Scientist: The target is Excinuclease ABC subunit C from Balneolaceae, possibly just one domain of it: MYQTYLIFSASKDRYYIGSTSVGVHKRLARHNEGWTRSTKSGIPWVLKYTRTFEHKSDALKCENLIKRQKSRILLRS

The starting nanobody, numbered sequentially along its chain, is: QVQLVESGGGVVQTGDSLMLSCTVSGHLFRYLVVGWFRQTPRKQREFVAAIDHDGSSTIYGNSVKGRFTVSRDNAKNMVYLRMNSLKPEDTAVYFCAVYYAGLYLSSREEYYVYWGQGTQVTVSS

Colleague: All structures and binding outcomes here are computed predictions, not measurements.

Scientist: Take Y31F/Y111K. The binder's Y31, in CDR1, rests on target P44, and Y111, in CDR3, on target H25. Is this mutant a weaker or stronger partner?

Colleague: Weaker, the prediction says, so the starting design stays. Both new residues keep those contacts, which leaves the drop unexplained.

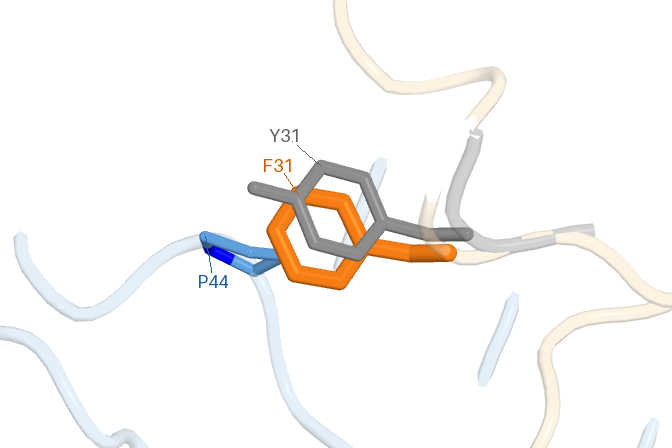
Y31F beside target P44, with the old side chain gray, the new one orange and target residues blue. The close-ups each come from a single predicted structure, whose polar contacts are dashed; the text counts only contacts that most of the models share.

Scientist: Binder Y100 lies against the target's helical L28, A29 and N32, while G102 grazes strand residues V46 and L47. Does Y100D/G102D enhance binding?

Colleague: No, predicted binding is greatly diminished, and no reliable pose emerges. Burying two negative charges against largely nonpolar groups is probably costly.

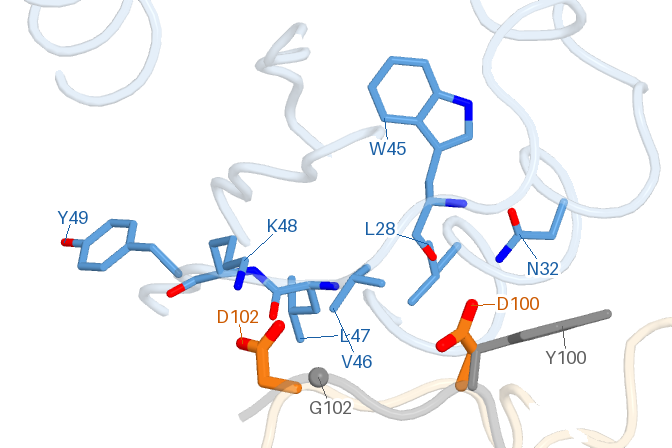
Y100D/G102D laid onto the earlier design's pose, near target L28, N32, V46 and L47.

Scientist: Would Y111T alone, changing a binder tyrosine that touches target H25, improve our hit?

Colleague: Yes, a predicted improvement, making it the best design so far. Threonine still meets H25, so a compact side chain may fit there more comfortably than a ring.

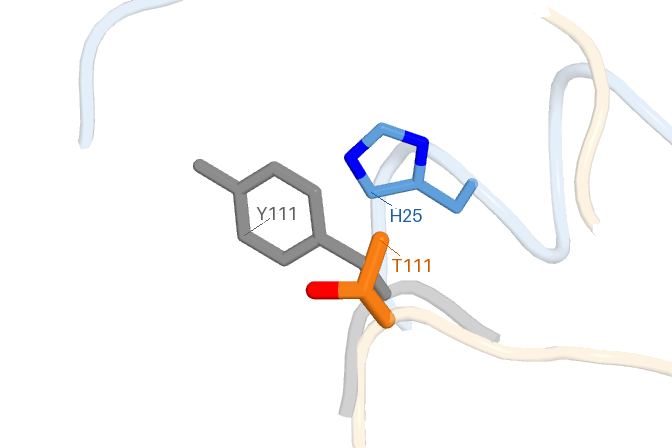
Y111T beside target H25.

Scientist: With G102F/L103M, do we keep, gain or lose binding? Binder G102 skims target V46 and L47, and L103 sits on L47 and K48.

Colleague: We likely lose a great deal. F102 spreads over target H25 and L47 through T50, and binder L28 and Y114 gain packing, but M103 finds no lasting contact. The added ring may displace its neighbor from the strand.

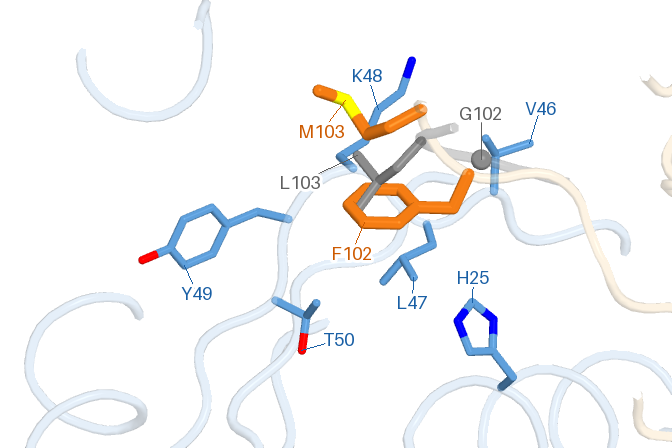
G102F/L103M near target H25 and V46 through T50.

Scientist: Y31D/Y114A changes the binder tyrosines that touch target P44 and A29. Weaker or stronger?

Colleague: Much weaker in the model, with no dependable pose. Losing two rings plausibly removes support from both CDR1 and CDR3.

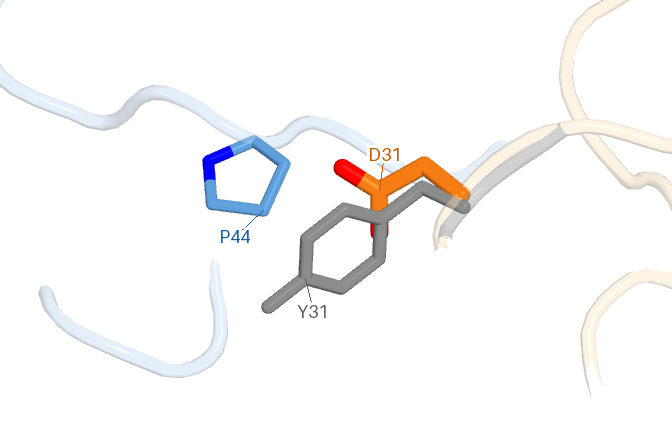
Y31D laid onto the earlier design's pose, near target P44.

Scientist: Is binding enhanced by G102S/L103P? Again, the binder's glycine brushes target V46 and L47, and its leucine covers L47 and K48.

Colleague: Yes, enhanced in the prediction, and this becomes the best design so far. S102 settles on L47, and P103 keeps both leucine contacts. Binder A101 now packs against target V46 and forms a backbone hydrogen bond with L47, while binder L28 contacts P44. Both mutations restrict backbone motion, so together they may hold CDR3 against the strand.

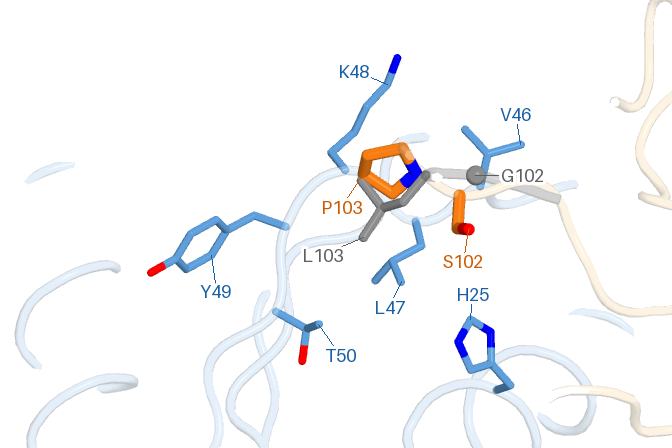
G102S/L103P beside target V46, L47 and K48.

Scientist: Would L28Q/P103W improve on that? Binder L28, in CDR1, leans on target P44, and P103 on L47 and K48.

Colleague: No, the model shows a large setback. Q28 only skims target N32, I43 and P44. W103 extends its contacts to target Y49, but binder A101 leaves V46, suggesting a shifted loop.

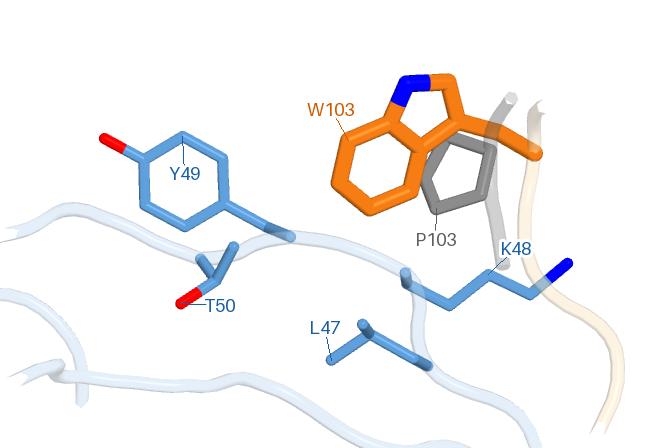
P103W beside target L47, K48 and Y49.

Scientist: What should we expect from Y31D/Y104I? Binder Y31 rests on target P44, and Y104 lightly touches H25.

Colleague: Likely a heavy loss of binding. D31 still meets P44, but I104 has no persistent partner, and binder A101 loses target V46. Aspartate may be a poor match for proline's nonpolar ring, though either mutation could be responsible.

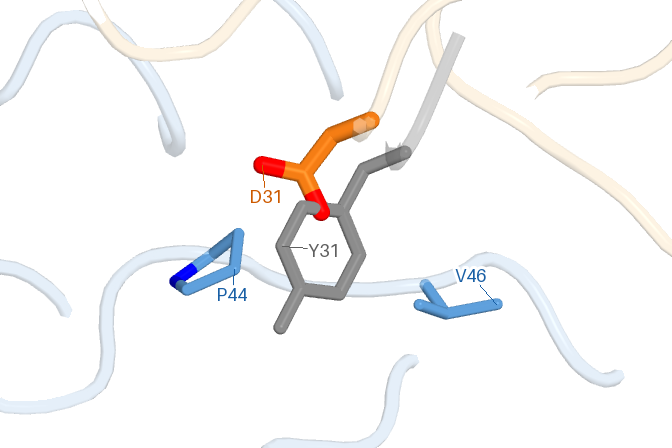
Y31D near target P44 and V46.

Scientist: Y31E/Y99F alters the binder's contact with target P44 and a CDR3 tyrosine lying on H25. Is that partner weaker or stronger?

Colleague: Far weaker, by prediction, and its placement is uncertain. A charge near P44 may again be unwelcome, but the lost hydroxyl at binder position 99 could matter too.

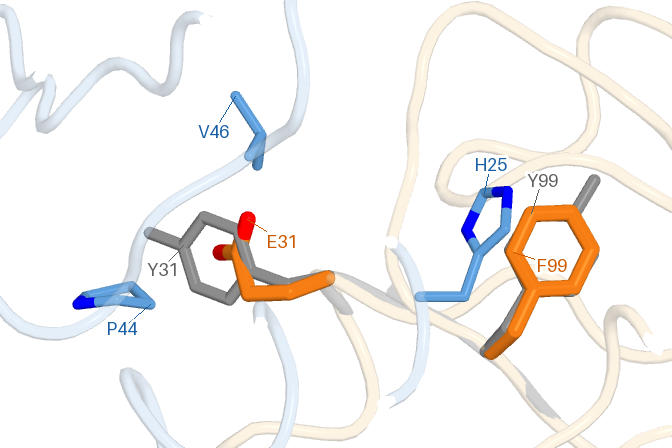
Y31E/Y99F laid onto the earlier design's pose, near target H25, P44 and V46.

Scientist: Does Y31F/P103W enhance binding? The binder's tyrosine touches target P44, and its proline L47 and K48.

Colleague: No, computed binding falls sharply. F31 keeps P44, but W103 holds only K48, and binder A101 slips off target V46. Both W103 mutants lose that contact, hinting that tryptophan distorts the loop.

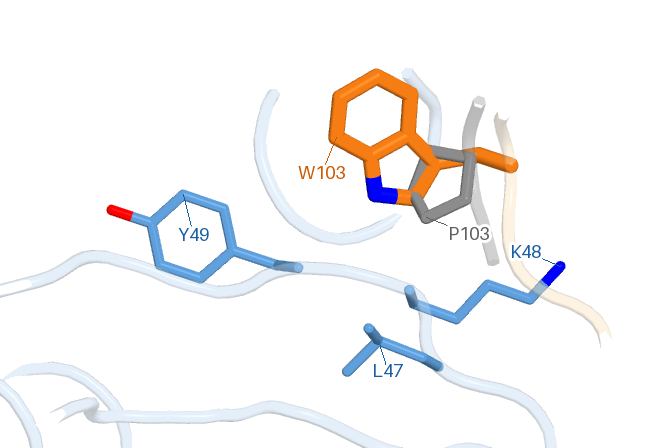
P103W near target L47, K48 and Y49.

Scientist: In L28N/Y100W, binder L28 starts on target P44, and Y100 on target L28, A29 and N32. Would switching improve our hit?

Colleague: Yes, the model favors it, so it is now the best design so far. N28 keeps P44, and W100 reaches P44 while retaining all three helix contacts. Binder Y31 adds target V46, V113 adds A29, and Y114 trades A29 for packing on E33. The larger ring may bridge the target's helix and loop, although its effect isn't separated from N28's.

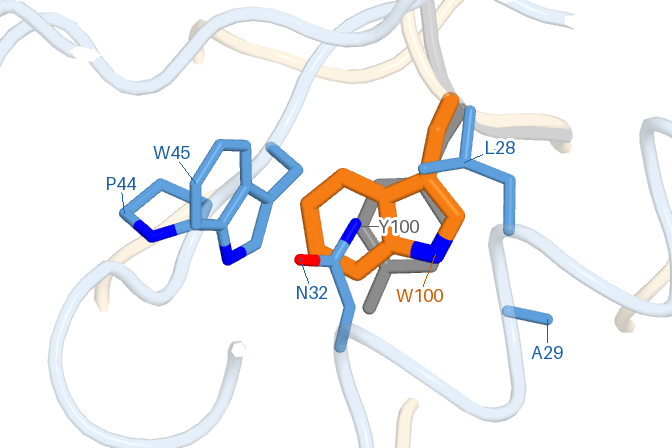
Y100W among target L28, A29, N32 and P44.

Scientist: Binder P103 contacts target L47 and K48, and Y114 both packs against and hydrogen-bonds to E33. Does P103L/Y114Q keep, gain or lose binding?

Colleague: It is expected to lose much of it. L103 touches K48 and makes a backbone hydrogen bond with L47, but Q114 has no stable contact. Binder N28 and W100 also leave target P44, and Y31 leaves V46. Losing both a rigid proline and the E33 link may loosen the whole fit.

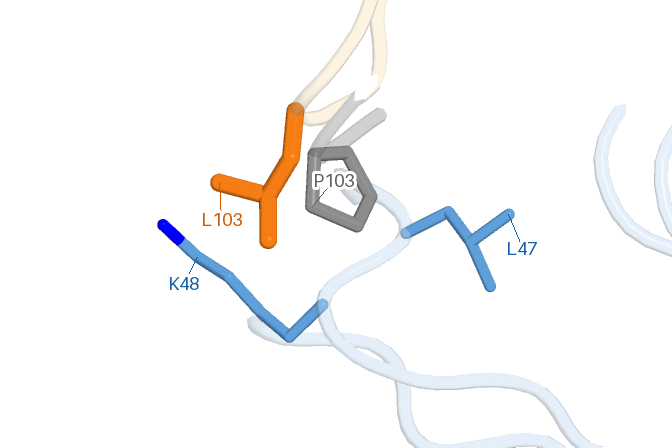
P103L beside target L47 and K48.

Scientist: And Y31I/Y99Q, where binder Y31 covers target P44 and V46, and Y99 covers H25? Weaker or stronger?

Colleague: Considerably weaker, as modelled. I31 keeps both partners, but Q99 hardly reaches H25. Binder Y104 loses the packing and hydrogen bond it has with H25 in the best design so far, and W100 loses P44. The ring at 99 may help organize the contacts around that histidine.

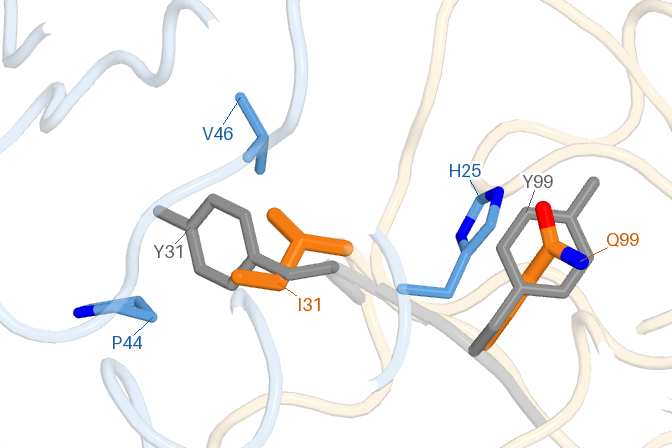
Y31I/Y99Q near target H25, P44 and V46.

Scientist: W100Y/T111Y restores two starting residues. Binder W100 spans target L28, A29, N32 and P44, and T111 touches H25. Is binding enhanced?

Colleague: No, it is predicted to be much diminished. Y100 keeps the helix but misses P44, and Y111 still touches H25. Binder Y114 regains target A29, while Y104 loses H25 and L47. Perhaps a ring at 111 crowds Y104, consistent with threonine's earlier advantage.

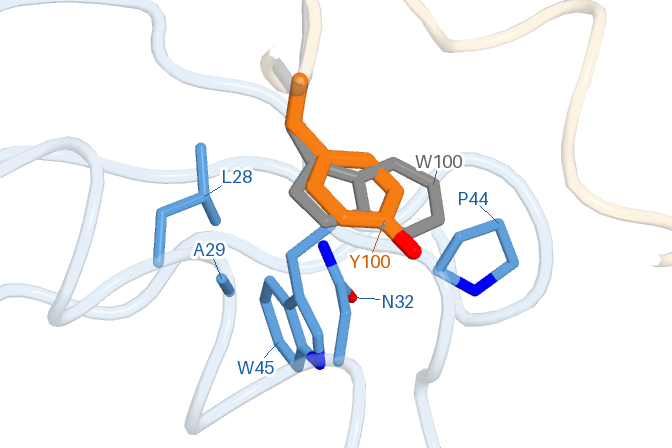
W100Y among target L28, A29, N32 and P44.

Scientist: Would Y99L/Y114F be an improvement? Binder Y99 lies on target H25, and Y114 hydrogen-bonds to E33.

Colleague: No, a major predicted setback. L99 and F114 only graze those partners, and binder Y104 loses target H25 and L47. Phenylalanine lacks the hydroxyl for bonding to E33, and leucine probably covers histidine less well than a flat ring.

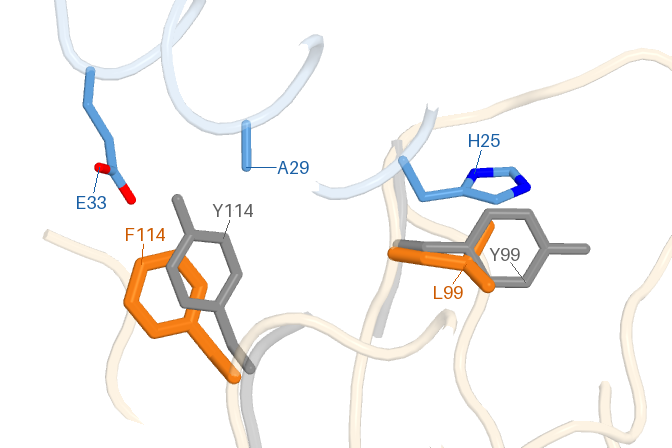
Y99L/Y114F near target H25, A29 and E33.

Scientist: What is the forecast for Y114V alone, replacing the binder ring that packs and bonds with target E33?

Colleague: Likely a large loss of binding. V114 makes no consistent contact. This single mutation isolates the tyrosine's value, which probably lies in both its reach and its hydroxyl.

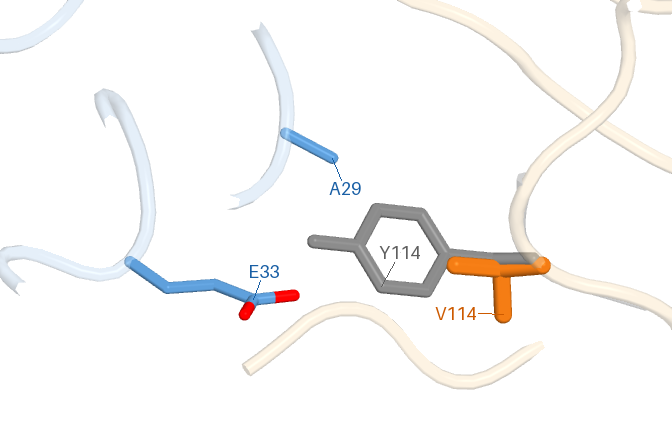
Y114V near target A29 and E33.

Scientist: Is Y31I/T111N weaker or stronger? Binder Y31 sits on target P44 and V46, and T111 on H25.

Colleague: Weaker, according to the model. Both new residues keep those contacts, but binder W100 loses P44, as in the other I31 mutant. The tyrosine at 31 may help position the tryptophan.

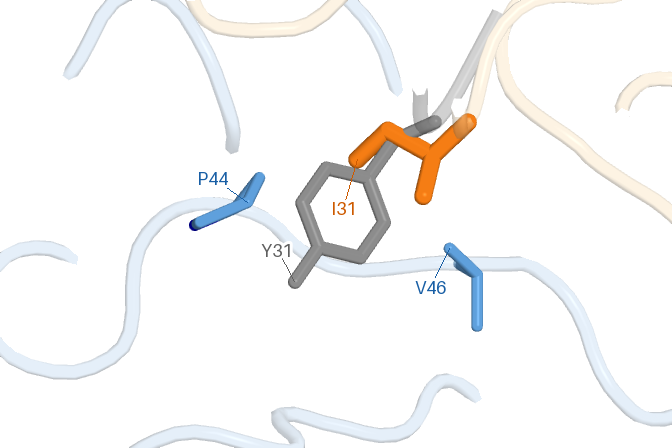
Y31I beside target P44 and V46.

Scientist: Binder A101 touches target V46 and bonds to the backbone of L47, while V113 contacts H25 and A29. Does A101W/V113G enhance binding?

Colleague: No, predicted binding drops steeply. W101 preserves alanine's interactions, but G113 has no steady contact. Binder Y104 stops packing on target H25 and L47, and Y114 shifts its packing from E33 to A29. Removing valine may leave a gap against the helix, though tryptophan's bulk could also contribute.

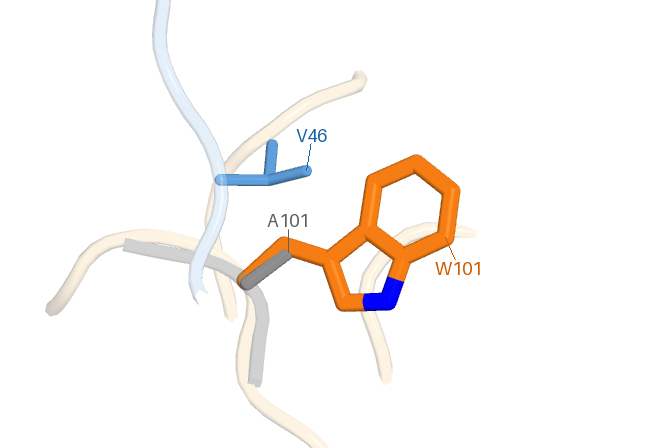
A101W beside target V46.

Scientist: Which design is best overall?

Colleague: The one carrying L28N/Y100W/G102S/L103P/Y111T. It is predicted to bind far better than the start, with a confidently modelled interface: QVQLVESGGGVVQTGDSLMLSCTVSGHNFRYLVVGWFRQTPRKQREFVAAIDHDGSSTIYGNSVKGRFTVSRDNAKNMVYLRMNSLKPEDTAVYFCAVYWASPYLSSREETYVYWGQGTQVTVSS

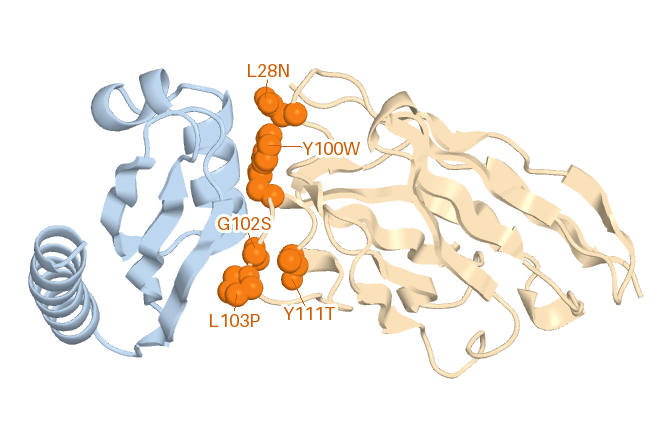
The whole final complex, with the target pale blue, the binder pale orange and side chains that differ from the start as orange spheres.

Scientist: So what does this target want from a binder?

Colleague: The predictions favor a CDR3 that contacts both helix and strand. Along the helix, they favor tyrosine at binder position 114 for target E33, and tryptophan at 100 spanning target L28, A29 and N32 to the loop's P44. Around target H25, they favor binder tyrosines at 99 and 104, valine at 113 and a compact threonine at 111.

Against the target's V46 to K48 strand, they favor small, shape-setting binder residues, A101, S102 and P103, with a backbone hydrogen bond to L47. In CDR1, Y31 covers target P44 and V46, with N28 alongside on P44.

The predictions disfavor acidic residues at binder positions 31, 100 and 102, bulky rings at 101 to 103, and replacing the tyrosines at 31, 99, 104 or 114. Only the preferences at 111 and 114 rest on single mutations, and the others are inferred from pairs.